Shaping a minibinder against DNA polymerase subunit beta

A phenylalanine on one of the target's helices offers its ring to an approaching binder, at a site that mixes greasy side chains with scattered charges. The target is DNA polymerase subunit beta from Spirosoma, possibly just one domain of it. All the complexes here are computer models, and every binding outcome is a prediction drawn from them.

Target sequence: MKTPTKPAINPAIEPIVREFKAALQDLYGDRLREVVLYGSYARGDYHDESDIDLMVVLNDERINTITEVFRLSDLTMNVILQYGKAISPLPVEARKYATSLMPVYQNARKEGFIL

Starting binder, 82 residues: QSQVEEYKRLFGEEMKSLAKQIEEAEENEEMSEEERRRRIRLLQFKMAVARKQQPKMIDFLKEEEEEEEEEEEEEEEEEEEQ

In silico complex, binder last:
């Protein structure tokens, strides 16, 4: 029997991205709308040295991207060091994720996996 | 422009802070040699990852600023048509 299936998240990175999402939930609480895996790991054309690209979608109407990048930096580095994989989180507004025409947003919507 | 310059300034401060932490680890008499090596490798890796990510963040910030300017122009045109 063939079951229609979504492409699956690579099992080698799945514990990494789930741990990172859990830590983001603790850090952001209700501000965290969703975490989206995009880029080569979402497309399936990753290499051993590929970054794990994650979009951190926040419910706030407006954010200061720089503030959020530095807010999550220690958490990001702790996970990177624990697993030896480069994680590249990008904090963004839910409005931008939903509607922006920038390629990074279009690609995340088209090929991304909501974690 | 101002967000890009602010990001570059904070990035520079972070790199200086990491370099200082490496110097402190090299001089820490309370650490075993194994602990010192591990901490220095950790800090060097943080610097390497940050350097790799800086140009991507700069490009992203520039593109978002351009998009916001376009959205503001489009909203003004719609209001003028009303």

That ring is the target's Phe70. The binder lays its first helix against Phe70 and Ile66, while its second runs past the target's Met77, Leu81, Asp51 and Met102. Each step makes one or more swaps in the binder and is compared with the parent, the best design so far.

What happens with F60D, E67M and E71D together? Predicted binding is greatly reduced, and no reliable pose emerges. In the parent, Phe60 lies against the target's Leu90, Met102, Val104 and Tyr105, and Glu67 bonds with its Lys96 and Ser100. Putting a charge in that hydrophobic patch is a likely cost, though the three swaps cannot be separated.

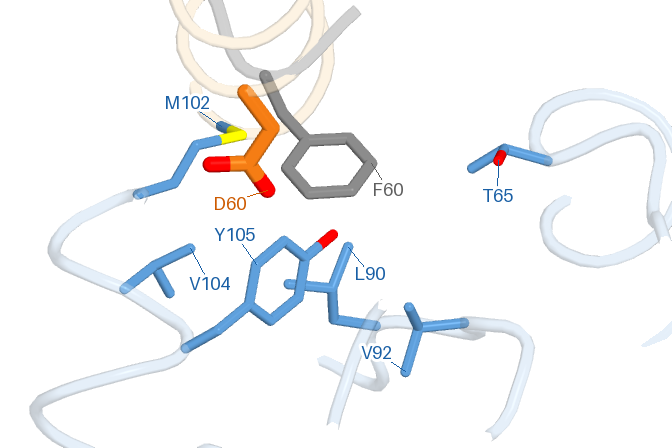
F60D near the target's Leu90, Met102, Val104 and Tyr105, with the old side chain gray, the new one orange and target residues blue. The close-ups each come from a single predicted structure, whose polar contacts are dashed; the description keeps to bonds found in a majority of the models.

How do F45H, K46W and L61K fare? Predicted affinity is far lower, again without a dependable pose. Phe45 had covered the target's Ile80 and Leu81, Lys46 its Met77, and Leu61 its Thr65 and Ile66. Two greasy contacts turn polar while a bulky ring arrives, and any of these could be responsible.

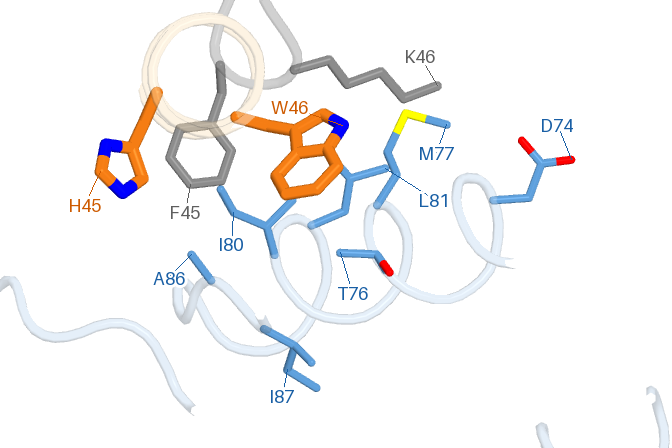
K46W and F45H with the target's Met77, Ile80 and Leu81.

And Y7K, E67D and E68T? Predicted binding falls sharply, leaving the binder's placement uncertain. Lysine removes the ring that rested on the target's Ile66 and Phe70, and the shorter Asp67 may struggle to reach its Lys96 and Ser100. The binder's Glu68 had only grazed Lys96.

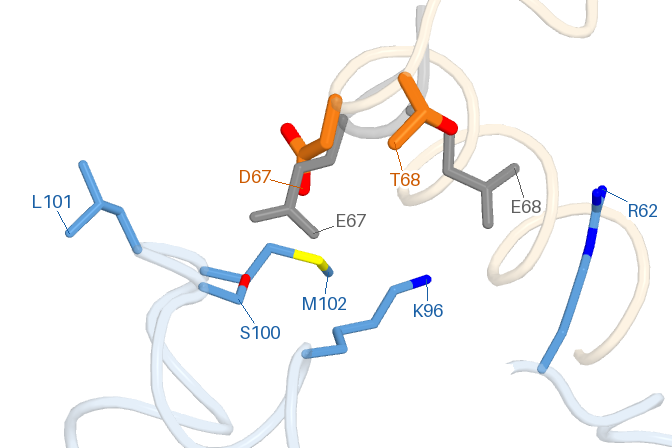
E67D and E68T near the target's Lys96, Ser100 and Met102.

What comes of F45N, F60L and E68D? Predicted affinity is much lower. Asn45 gives up the target's Ile80 and Leu81, Leu60 keeps Leu90 and Met102 but misses Val104 and Tyr105, and Asp68 has no lasting contact. The binder's links to Asp53 and Ser100 also go. The smaller side chains probably leave both hydrophobic patches poorly covered.

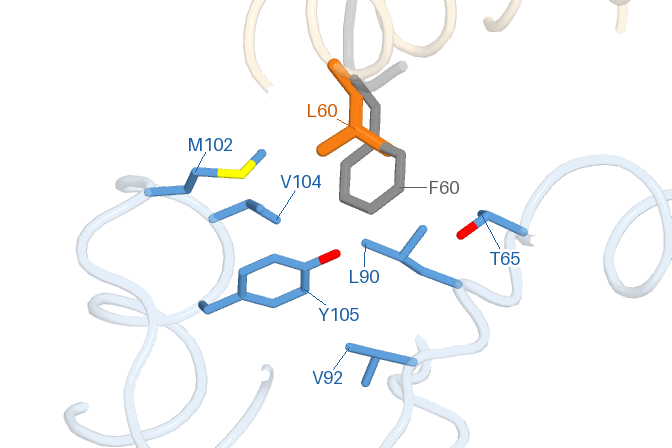
F60L among the target's Leu90, Met102, Val104 and Tyr105.

What does E6F do alone? Predicted binding is essentially unchanged. The ring rests on the target's Ile66, as the glutamate did. Elsewhere, packing on the target's Thr65 grows while a hydrogen bond to its Tyr105 is lost. Extra hydrophobicity here seems to buy little.

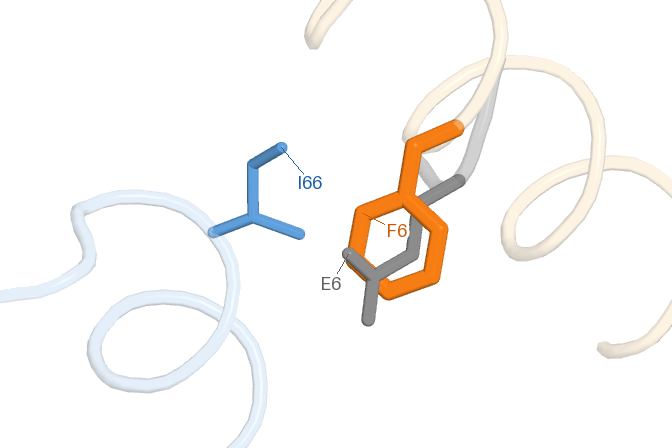
E6F beside the target's Ile66.

How about L10Y, K56L and F60E? Predicted binding is heavily reduced, with no trustworthy pose. Leu10 had touched the target's Phe70. Leucine at 56 cannot replace the salt bridges to the target's Asp51 and Asp53, and glutamate at 60 brings a charge to a greasy patch, so there are several plausible causes.

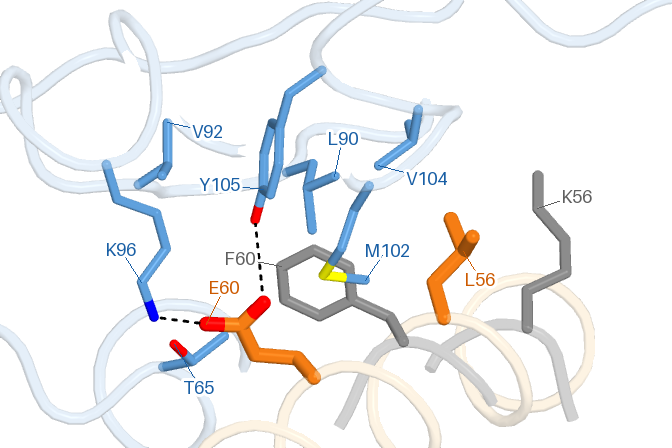
F60E and K56L, with target residues including Leu90, Met102 and Tyr105.

What about E68D by itself? Predicted affinity stays about level. Asp68 forms a salt bridge with the target's Lys96, which Glu68 only brushed. An exposed ion pair competes with water, which may explain why it adds so little.

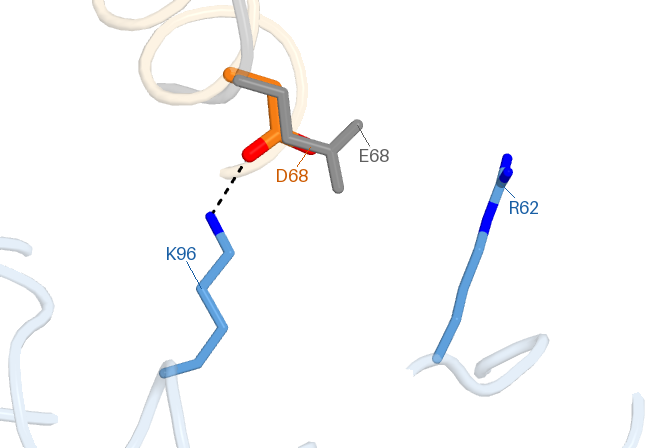
E68D near the target's Arg62 and Lys96.

Does K52R make a difference? Predicted binding is about the same. Arginine keeps the lysine's salt bridge to the target's Asp51, so either positive residue appears to serve, although the binder's Val49 slips off Met77.

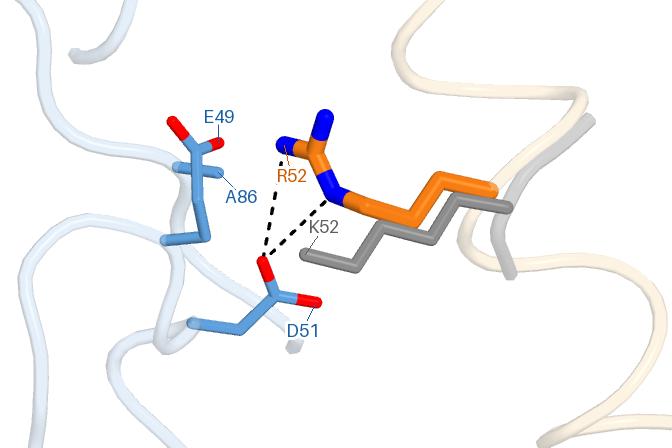
K52R with the target's Glu49, Asp51 and Ala86.

Where do Y7H, F45R and Q53M lead? Predicted affinity is lower. His7 holds the target's Ile66 but loses Phe70, and Arg45 shifts from Ile80 to Met77 while keeping Leu81. Met53 cannot make the glutamine's hydrogen bond to the target's Ile87 backbone. New contacts with Thr65 and Lys96 apparently do not compensate, and the starting design remains the parent.

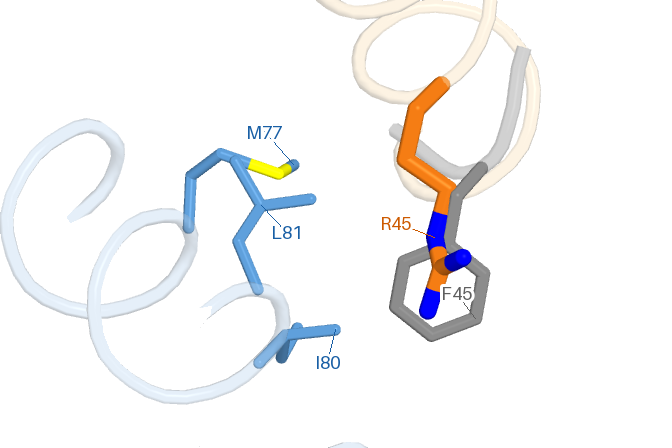
F45R against the target's Met77, Ile80 and Leu81.

What is the effect of L10R? Predicted binding is improved, and this design becomes the parent. Leucine touched only the target's Phe70, whereas arginine lies along both Phe70 and Ile66. Its long side chain can pack against hydrophobic groups while the charged tip stays in water, which may contribute to the gain.

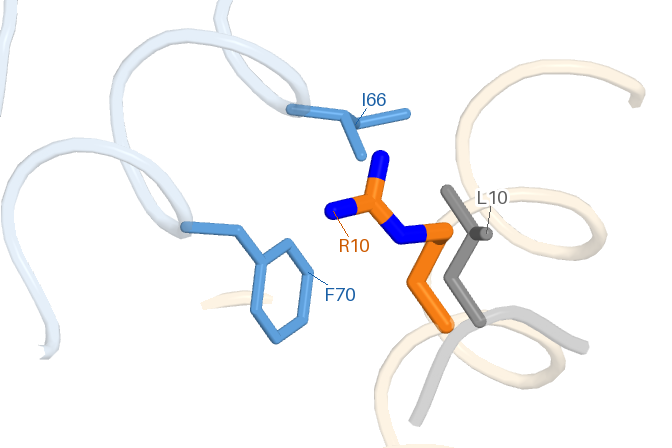
L10R beside the target's Ile66 and Phe70.

What follows from Q3M, E14Q and L42V? Predicted affinity is higher, and all three are carried forward. Each keeps its partners on the target: Met3 has Ile66, Val42 has Leu81, and Gln14 packs on Phe70 and hydrogen-bonds to Ser73. Elsewhere the binder's Val49 meets Ile80, and its Glu64 and Glu71 form salt bridges with Lys96 and Arg95. The binder may be settling more snugly, but no single swap can be credited.

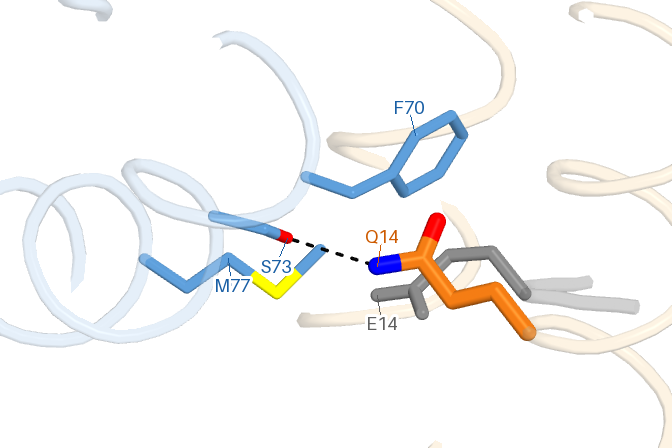
E14Q with the target's Phe70, Ser73 and Met77.

How does the new parent take R10K, F11H and A48G? Predicted binding is more or less unchanged. Lys10 keeps the target's Phe70 but not Ile66, His11 skims Phe70 as Phe11 did, and position 48 stays out of contact. Contacts with the target's Leu90, Thr65 and Lys96 also drop away, so the contacts alone do not explain the steady result.

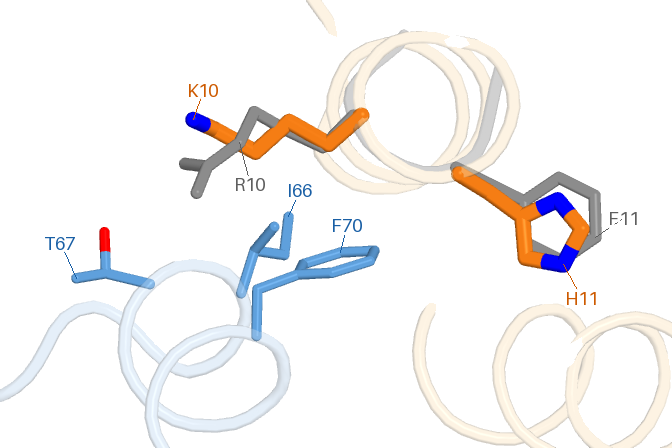
R10K and F11H near the target's Ile66, Thr67 and Phe70.

What about R10W, F60I and E71G? Predicted binding is reduced by a wide margin. Trp10 trades the target's Ile66 for Ser73, and the binder's Tyr7 and Gln14 come off Phe70, perhaps crowded out. Ile60 retains only Leu90 of the phenylalanine's partners, and Gly71 loses the salt bridge to Arg95. Both ends of the interface are disturbed at once.

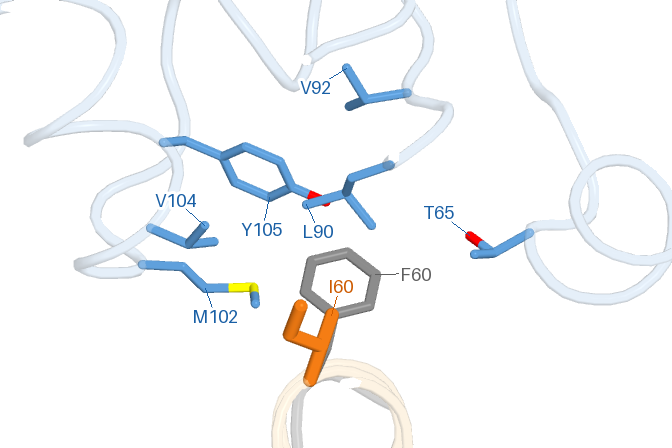
F60I with the target's Leu90, Met102, Val104 and Tyr105.

What does E63G change? Predicted affinity holds about steady. Glycine hardly reaches the target's Met102, where the glutamate had packed, and the binder's Lys56 loses a hydrogen bond to Ser88. Neither contact seems essential.

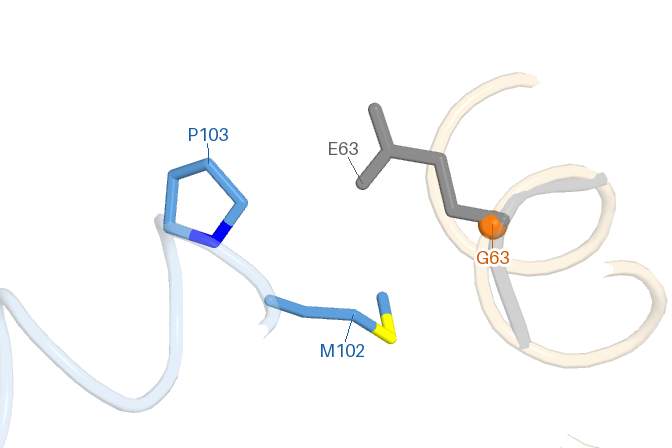
E63G near the target's Met102 and Pro103.

How do L18F, Q53A and E80A turn out? Predicted binding is improved, making this the next parent. Phe18 reaches the target's Met77, which leucine did not steadily touch, and aromatic rings pair well with methionine. Ala53 gives up the hydrogen bond to the target's Ile87 backbone, and the binder's position 80 stays out of contact. The new packing is a plausible cause, but it is not tested alone.

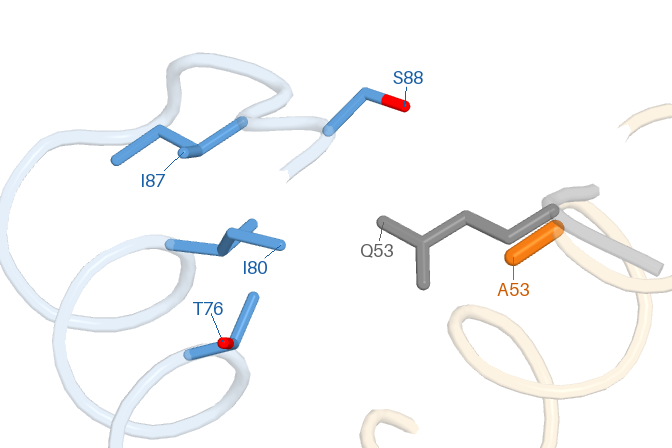
Q53A near the target's Thr76, Ile80, Ile87 and Ser88.

And Y7H, R10H and V49A? Predicted affinity is lower than the parent's. His7 still touches the target's Phe70, and His10 both Ile66 and Phe70, but Ala49 no longer reaches Ile80. That gap may be the cost, or the histidines may pack less well against the same partners.

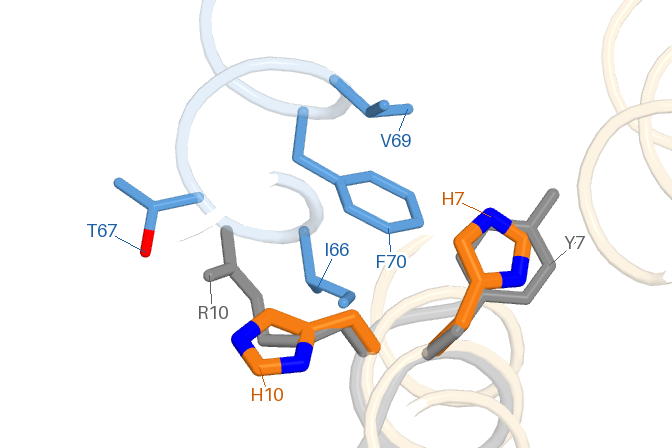
R10H and Y7H with the target's Ile66 and Phe70.

What results from Q14E, F60Y and E63D? Predicted binding is reduced. Glu14 keeps the glutamine's contacts, and Asp63 only grazes the target's Met102. Tyr60 keeps all the phenylalanine's partners and hydrogen-bonds to the target's Tyr105, but the binder's Glu64 loses its own bond to that residue and its Met57 leaves Leu90. The hydroxyl may merely displace an existing bond, and the charge restored at 14 could also count.

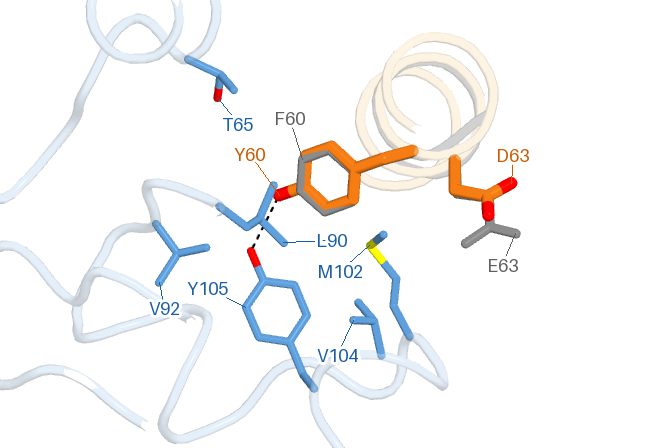
F60Y and E63D near the target's Leu90, Met102, Val104 and Tyr105.

What does K56T do on its own? Predicted affinity is lower. Short, neutral threonine loses the salt bridges to the target's Asp51 and Asp53, and more distant contacts with its Ile66, Thr65 and Lys96 go too. This suggests the lysine helps hold the whole binder in place.

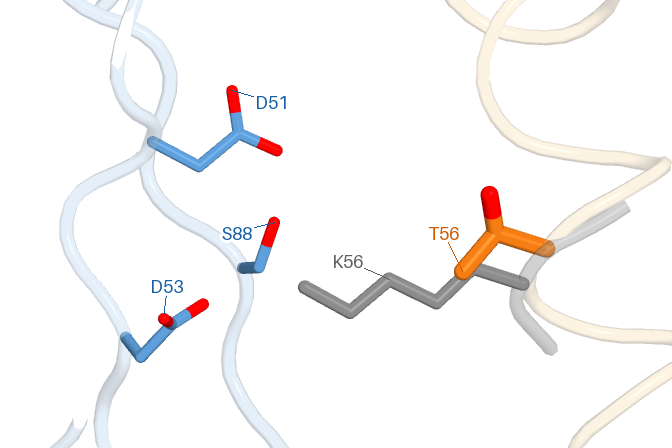
K56T with the target's Asp51, Asp53 and Ser88.

The best design overall carries L10R, then Q3M, E14Q and L42V, then L18F, Q53A and E80A. Its predicted binding is greatly improved over the start, and its interface is modeled with confidence.

Final sequence: QSMVEEYKRRFGEQMKSFAKQIEEAEENEEMSEEERRRRIRVLQFKMAVARKAQPKMIDFLKEEEEEEEEEEEEEEEEEAEQ

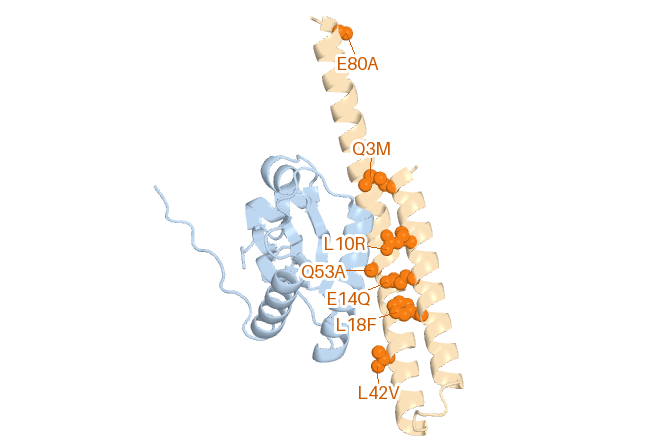
The final complex, with the target pale blue, the binder pale orange and side chains that differ from the start as orange spheres.

So what does this target want from a binder? The predictions favor broad cover of its hydrophobic patches. Against the target's Ile66 and Phe70, they favor a long side chain at binder position 10, arginine over leucine, with Met3, Tyr7 and Gln14 alongside. Over its Met77, Ile80 and Leu81, the favored design places Phe18, Val42, Phe45 and Val49. The patch formed by the target's Leu90, Met102, Val104 and Tyr105 appears to suit phenylalanine at 60. Every design replacing Phe45 or Phe60 has lower predicted affinity, although each carries other swaps too.

Among the charges, the clearest preference is for lysine at binder position 56, facing the target's Asp51 and Asp53. The favored design also keeps Glu67 and Glu71 opposite the target's Lys96 and Arg95, while binder positions 6, 52, 63 and 68 tolerate the single swaps tried. The predictions argue against shrinking the interface's aromatic side chains, making them polar or charged, and removing the positive charge that faces the two aspartates.